# Designing an antibody against an ArnR1-like winged helix protein

The target is an ArnR1-like winged helix-turn-helix domain-containing protein from unclassified Candidatus Bathyarchaeota. The site is mostly helical and mixes charged side chains with exposed hydrophobic ones.

Target sequence: MRPRRRSRLEILYLILKSCEKGASKTQITYDARINFRISMQYLNLLEERNLVQTQQVGDRSIYKLTEKGSLLLHHLEEAVKLLQADGIPLPGGASTEG

Starting antibody Fv: VH: EVQLVQSGAEVKKPGASVKVSCKASGYTSIHAMDHWVRQAPGQGLEWIGGIYPYFNYAIYRRKFQGRVTMTADTSTSTVYMELSSLRSEDTAVYYCARSKHLALAYWGQGTLVTVSS VL: DVQVTQSPSSLSASVGDRVTITCRSSQSLDDLFFDNSLSWYLHKPGKAPQLLIYEVSRRASGVPDRFSGSGSGTDFTLTISSLQPEDFATYYCMQSNEDYDTFGQGTKVEIK

Predicted complex (target, then binder):
């Protein structure tokens, strides 16, 4: 067990951010720095909650945010901005667009 | 509804291999793991490993690494578990199960594998 | 590997009794990627196991409300508020982490 694991909220944020412009499972795994099993569990949850959708492009699955997923990402970014103003760090590092 | 139907009982000699199949109907997610769990006589449930069928990606309990192989045929909605170098201790009922929310929500009927000399 | 220990190994109870079974993990589930990844199963001889509780406290579909789960960290509990004749069985908890699923050793609930 790694003693300073990232929070589940941080992992969720990174996955949603990776899916903003469409991402493969490999890109998501790399961007969120998670293993295969973790990515399957989060993607299953997000798809079940209608936060991401899966598109087949050839032999690959591409994950994109739904409208609900985009809204969640927006609210997460706004909440983190408010907490960062008080010196509480942003989960998962800087977003390129926010 | 998801239903899992397993292949029939097997009798094997020590040193042989066994391959058990599990056919699913009513599947809903490509991210679900198909698991294999066994129960030896007088013992509890023991997780062997699992496979993500659409990604052909398997995870095995360390105890079974080197003796177990899990494969999938998505065209027939079937997963397989092959256990080699059988010993008498491998006598058990073998179950397939499919996860939902990291829990084993759907179970096959079980396959008795008997290893006897 | 995470070790998962149930207590008690067996118990005798009467219909109507409140039954409590505990499950203890060797690692805190609060420190895992899946800190809600504890589930409970019922198993009767000759039948497949049946999921009762997932995500620590959520009942699976069709499971009566006399079954409840609770806990956090390393300690988790299954409670049967009023034992019924069909509840005499062996109960298992299961923990999932990033690598493995691990069952407890089981708790046999027998009629007194």

Heavy-chain residues carry the prefix H:, light-chain residues L:, and target residues none. Numbering runs sequentially along each chain rather than following an antibody scheme. Every structure and binding outcome here is computed, not measured.

## Trial 1

The changes are H:H31S, H:Y57E and L:F33L. Initially, H:H31 lies against M40, L43 and N44 and hydrogen-bonds to E47 and Y63. H:Y57 rests on F36, and L:F33 touches R5, R8, I11 and I38.

Following these changes, the target is predicted to be bound better than by the starting design, and this variant becomes the running best. H:S31 keeps the hydrogen bonds and adds a backbone bond to E47, while H:I30 settles against T54 and Y63. H:E57 forms a salt bridge with K25, and L:L33 loses steady contact. A closer fit and the new charge pair may both help, but this trial cannot separate them.

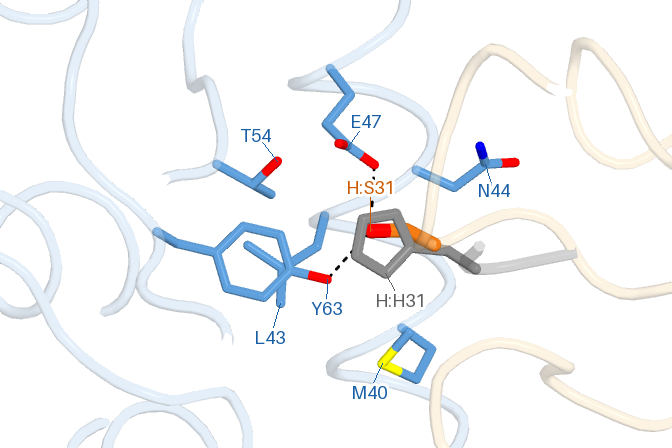
H:H31S near L43, N44, E47 and Y63, with the old side chain gray, the new one orange and target residues blue. Each close-up shows one of several predicted models, with close polar atoms joined by dashes; some don't hold up in repeat predictions, and the text doesn't count them.

## Trial 2

The changes are H:F55Y, L:L29S and L:L32P. H:F55 sits against K25, M40 and Y63. In CDR-L1, L:L29 has no lasting contact and L:L32 grazes R8 and Y42.

Against the running best, the trio is predicted to make a poorer binder and is dropped. Yet H:Y55 hydrogen-bonds to Y63, and L:P32 meets R5, S7, R8 and I11. Contacts lost elsewhere, including H:L102 with L45, may outweigh these gains.

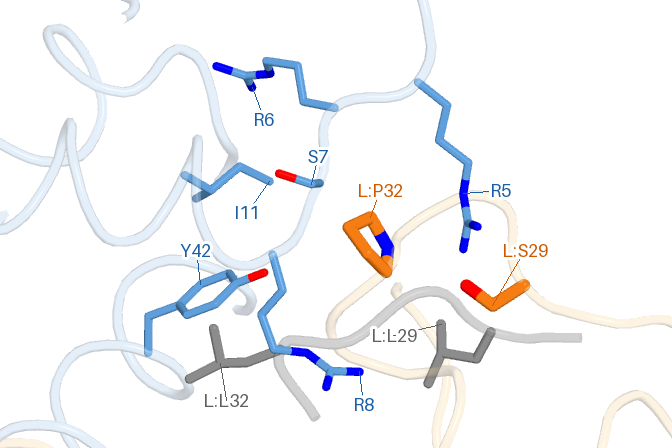
L:L32P and L:L29S near R5, R8 and I11, with the old binder laid onto the new pose.

## Trial 3

H:H101R replaces a CDR-H3 histidine that hydrogen-bonds to E48.

Binding drops sharply in the model, so histidine stays. The bonds to E48 disappear, and the arginine ends up near R49, where like charges probably repel. An acidic target residue does not guarantee a salt bridge when its neighbor is basic.

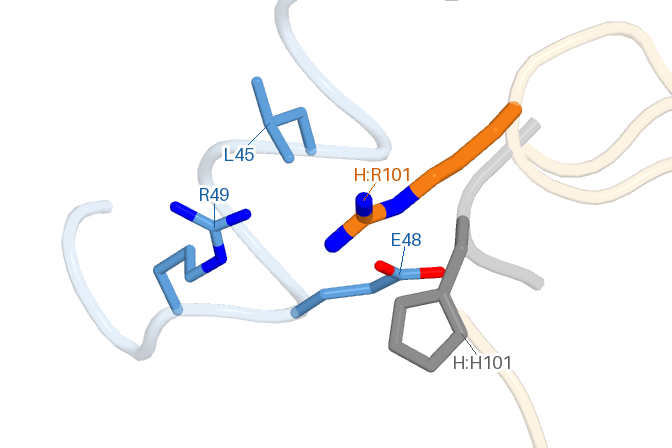
H:H101R beside L45, E48 and R49.

## Trial 4

H:Y52Q changes a CDR-H2 tyrosine that rests on F36 and M40.

When this change is modeled, the complex is strongly destabilized, and tyrosine is kept. The variant cannot be placed reliably, so its contacts are unknown. Polar, flexible glutamine is plausibly a poor substitute for a flat ring on this hydrophobic patch.

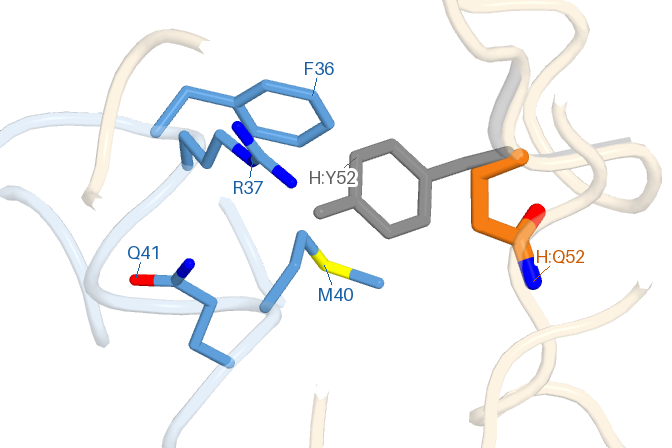
H:Y52Q near F36 and M40, with the variant laid onto the earlier pose.

## Trial 5

H:Y54T alters a nearby CDR-H2 residue with no steady hold on the target.

The binder bearing it is predicted to perform about like the running best, and the change is not carried forward. H:T54 only brushes S61, suggesting that this position contributes little with either side chain.

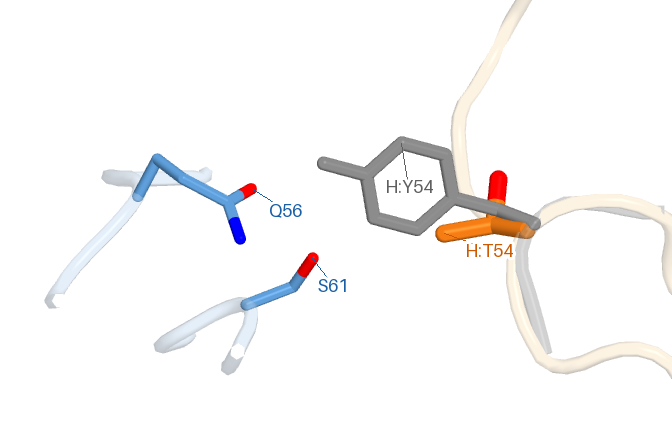
H:Y54T beside Q56 and S61.

## Trial 6

H:L102V and L:D99E alter both CDR3 loops. H:L102 lies across Q41 and L45, while L:D99 has a backbone hydrogen bond with R37.

Following these changes, the target is expected to be bound less well than by the running best, so neither is kept. L:E99 preserves its bond, but the shorter H:V102 reaches only L45, and H:M33 and L:N97 lose contact with R37. Reduced reach may matter, though neither change is tested alone.

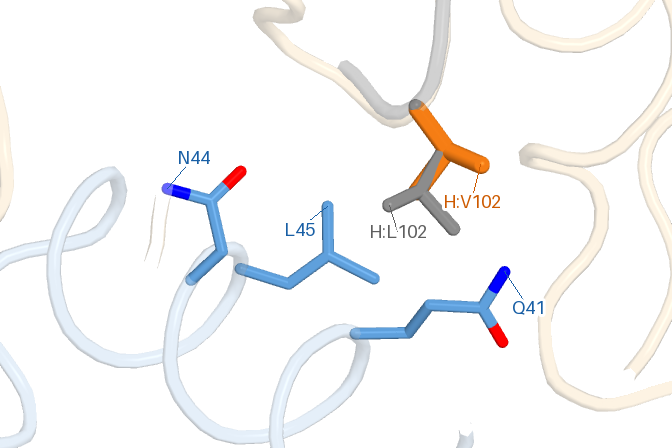
H:L102V beside Q41, N44 and L45.

## Trial 7

H:S31H restores the starting CDR-H1 histidine. The serine it replaces touches L43 and N44 and hydrogen-bonds to E47 and Y63.

Against the running best, this reversal is predicted to give a poorer binder, so serine stays. Histidine regains M40, but the backbone bond to E47 goes, H:S29 loses its own bond to E47, and H:I30 leaves T54 and Y63. This isolates a benefit of serine, probably that its small size lets the whole loop sit closer.

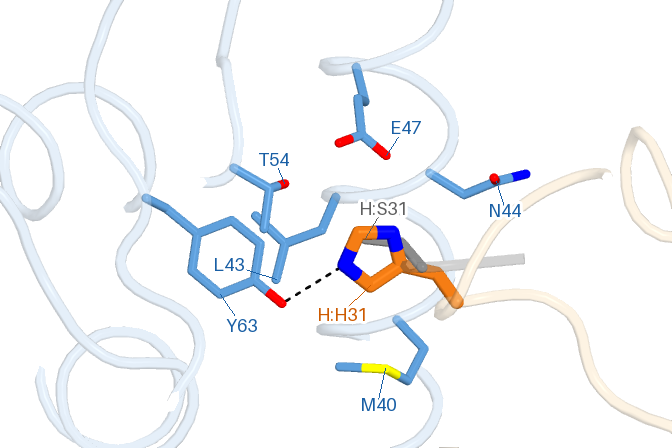
H:S31H among M40, E47, T54 and Y63.

## Trial 8

H:Y52W puts a larger aromatic in place of the tyrosine on F36 and M40.

Modeled binding falls steeply, and the change is discarded. Tryptophan still covers both residues and also reaches R37, which loses its contacts with H:M33 and L:N97. The extra bulk may disturb how the antibody holds R37, so an aromatic ring alone seems insufficient.

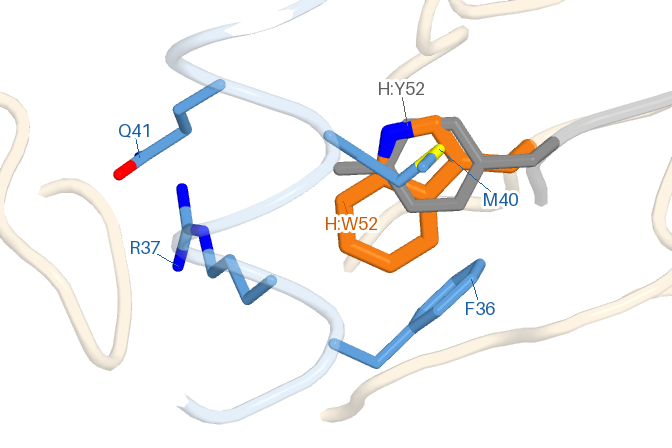
H:Y52W beside F36, R37 and M40.

## Trial 9

The changes are H:S31R, L:D31A and L:N97D. H:S31 bonds to E47 and Y63, L:D31 skims R8 and Y42, and L:N97 makes backbone hydrogen bonds with R37 and Q41.

When the three are modeled, the complex is greatly destabilized, and none is kept. H:R31 gains a salt bridge to E47 but loses Y63, and its neighbors lose the same contacts as with histidine. L:D97 retains only a glancing touch on R37. Crowding in CDR-H1 and lost CDR-L3 bonds could both contribute.

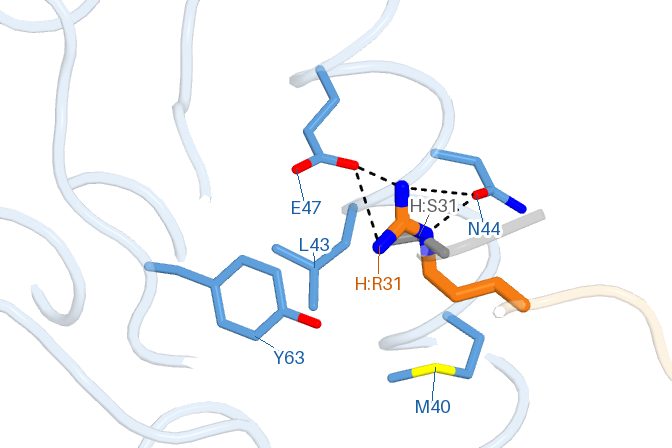
H:S31R among M40, N44, E47 and Y63.

## Trial 10

L:F34L and L:Y100V replace aromatics in CDR-L1 and CDR-L3 that only graze R8 and R37, respectively.

The binder bearing both is predicted to outperform the running best and takes its place. L:L34 nestles against Y42, and L:V100 makes a backbone hydrogen bond with R37. Trimming underused rings may let the loops seat better, although the credit cannot be divided.

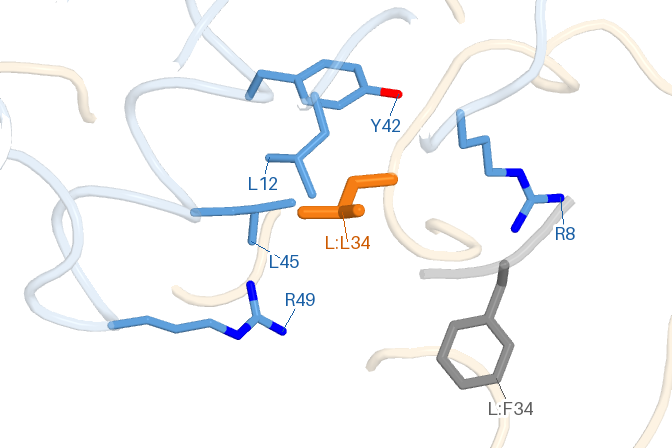
L:F34L near R8, Y42 and L45, with the old binder laid onto the new pose.

## Trial 11

L:D101Q puts a neutral amide in place of the CDR-L3 aspartate that forms a salt bridge with R37.

Following this change, the target is predicted to be bound less well than by the running best, so aspartate stays. Glutamine finds no steady partner, and the bridge between H:E57 and K25 also goes. The negative charge facing R37 probably helps position the antibody.

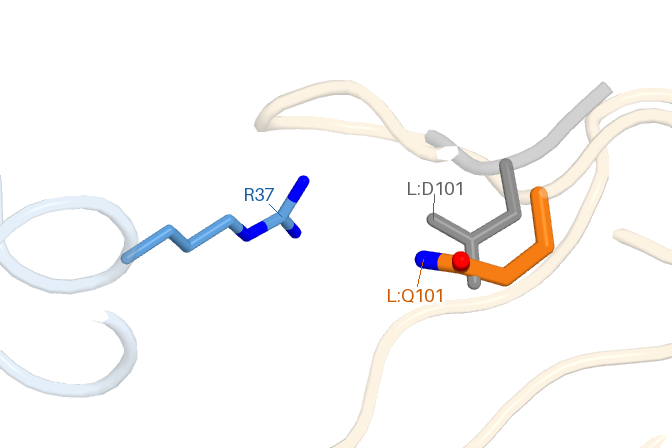
L:D101Q beside R37.

## Trial 12

H:S31H is paired with L:D101L. The serine bonds to E47 and Y63, and the aspartate pairs with R37.

Against the running best, the pair is predicted to make a far poorer binder and is set aside. No trustworthy arrangement of the complex emerges. Trials 7 and 11 suggest that a crowded loop and a missing charge pair compound each other.

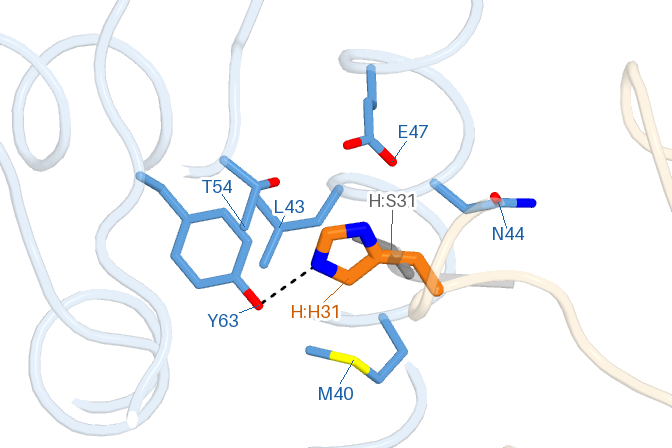
H:S31H among L43, N44, E47 and Y63.

## Trial 13

L:D101Y swaps the same R37-bound aspartate for an aromatic residue.

Binding drops sharply, according to the model, and aspartate is again retained. Tyrosine merely brushes Q41, and H:E57 loses its bridge to K25. L:D99 takes up a salt bridge with R37, but supplying the charge from another position apparently does not compensate.

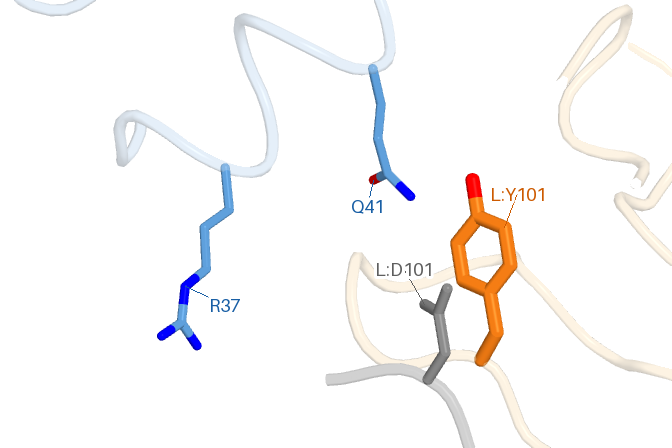
L:D101Y beside R37 and Q41.

## Trial 14

L:D35E lengthens a CDR-L1 aspartate that has no steady target contact in the running best.

When this change is modeled, the complex is stabilized, giving a new running best. L:E35 lies along L45 and forms a salt bridge with R49, while the backbones of L:D31 and R8 gain a hydrogen bond. The charge is unchanged, so the likely benefit is the reach of one extra methylene group.

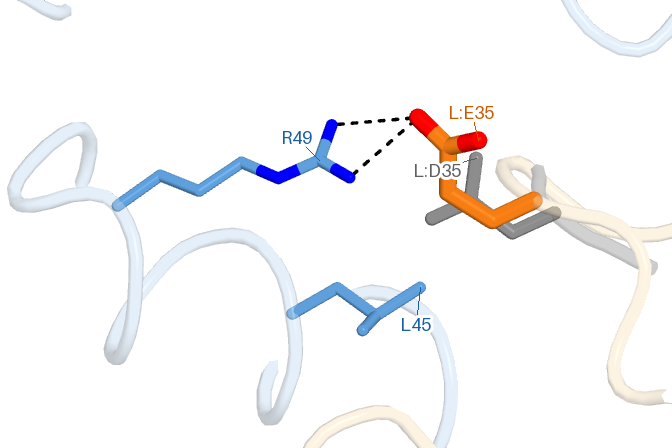
L:D35E beside L45 and R49.

## Trial 15

The changes are H:Y52E, H:K100S and H:L102Y. H:Y52 covers F36 and M40, H:K100 lightly touches E48, and H:L102 spans Q41 and L45.

The binder bearing them is predicted to underperform the running best by a wide margin and is dropped. Its placement is too uncertain to read contacts from. A charge on the hydrophobic patch and added bulk at H:102 are plausible causes, but neither is isolated.

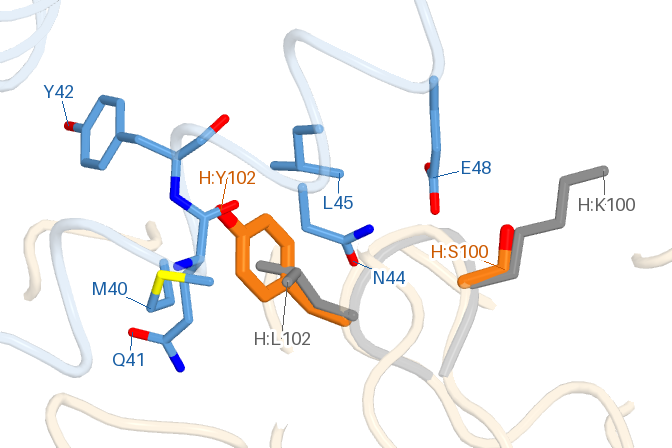
H:L102Y and H:K100S near Q41, L45 and E48, with the variant laid onto the earlier pose.

## What this target wants from a binder

The overall best is the design from trial 14, carrying H:H31S, H:Y57E, L:F33L, L:F34L, L:D35E and L:Y100V. It is predicted to bind far better than the start, with a confidently modeled interface.

Final sequence: VH: EVQLVQSGAEVKKPGASVKVSCKASGYTSISAMDHWVRQAPGQGLEWIGGIYPYFNEAIYRRKFQGRVTMTADTSTSTVYMELSSLRSEDTAVYYCARSKHLALAYWGQGTLVTVSS VL: DVQVTQSPSSLSASVGDRVTITCRSSQSLDDLLLENSLSWYLHKPGKAPQLLIYEVSRRASGVPDRFSGSGSGTDFTLTISSLQPEDFATYYCMQSNEDVDTFGQGTKVEIK

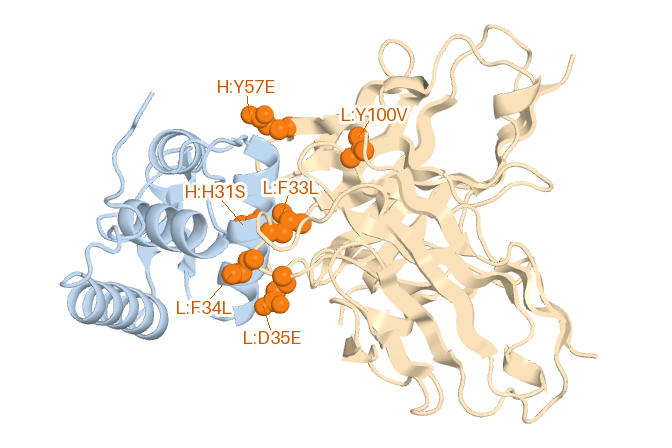
The whole final complex, with the target pale blue, the binder pale orange and side chains that differ from the start as orange spheres.

The predictions favor acidic side chains that reach the target's basic ones: aspartate at L:101 for R37 and glutamate at L:35 for R49. H:E57 pairs similarly with K25, though its contribution is never isolated. Backbone hydrogen bonds involving CDR-L3 further surround R37.

They also favor well-matched sizes: a small serine at H:31 beside E47 and Y63, and tyrosine at H:52 on F36 and M40. Evidence from combined changes supports, less firmly, leucine at H:102 across Q41 and L45, leucine at L:34 against Y42, and valine at L:100.

The predictions argue against bulky residues at H:31, glutamine or tryptophan at H:52, loss of the charge at L:101, and arginine at H:101, where histidine bonds to E48 without bringing a full positive charge next to R49.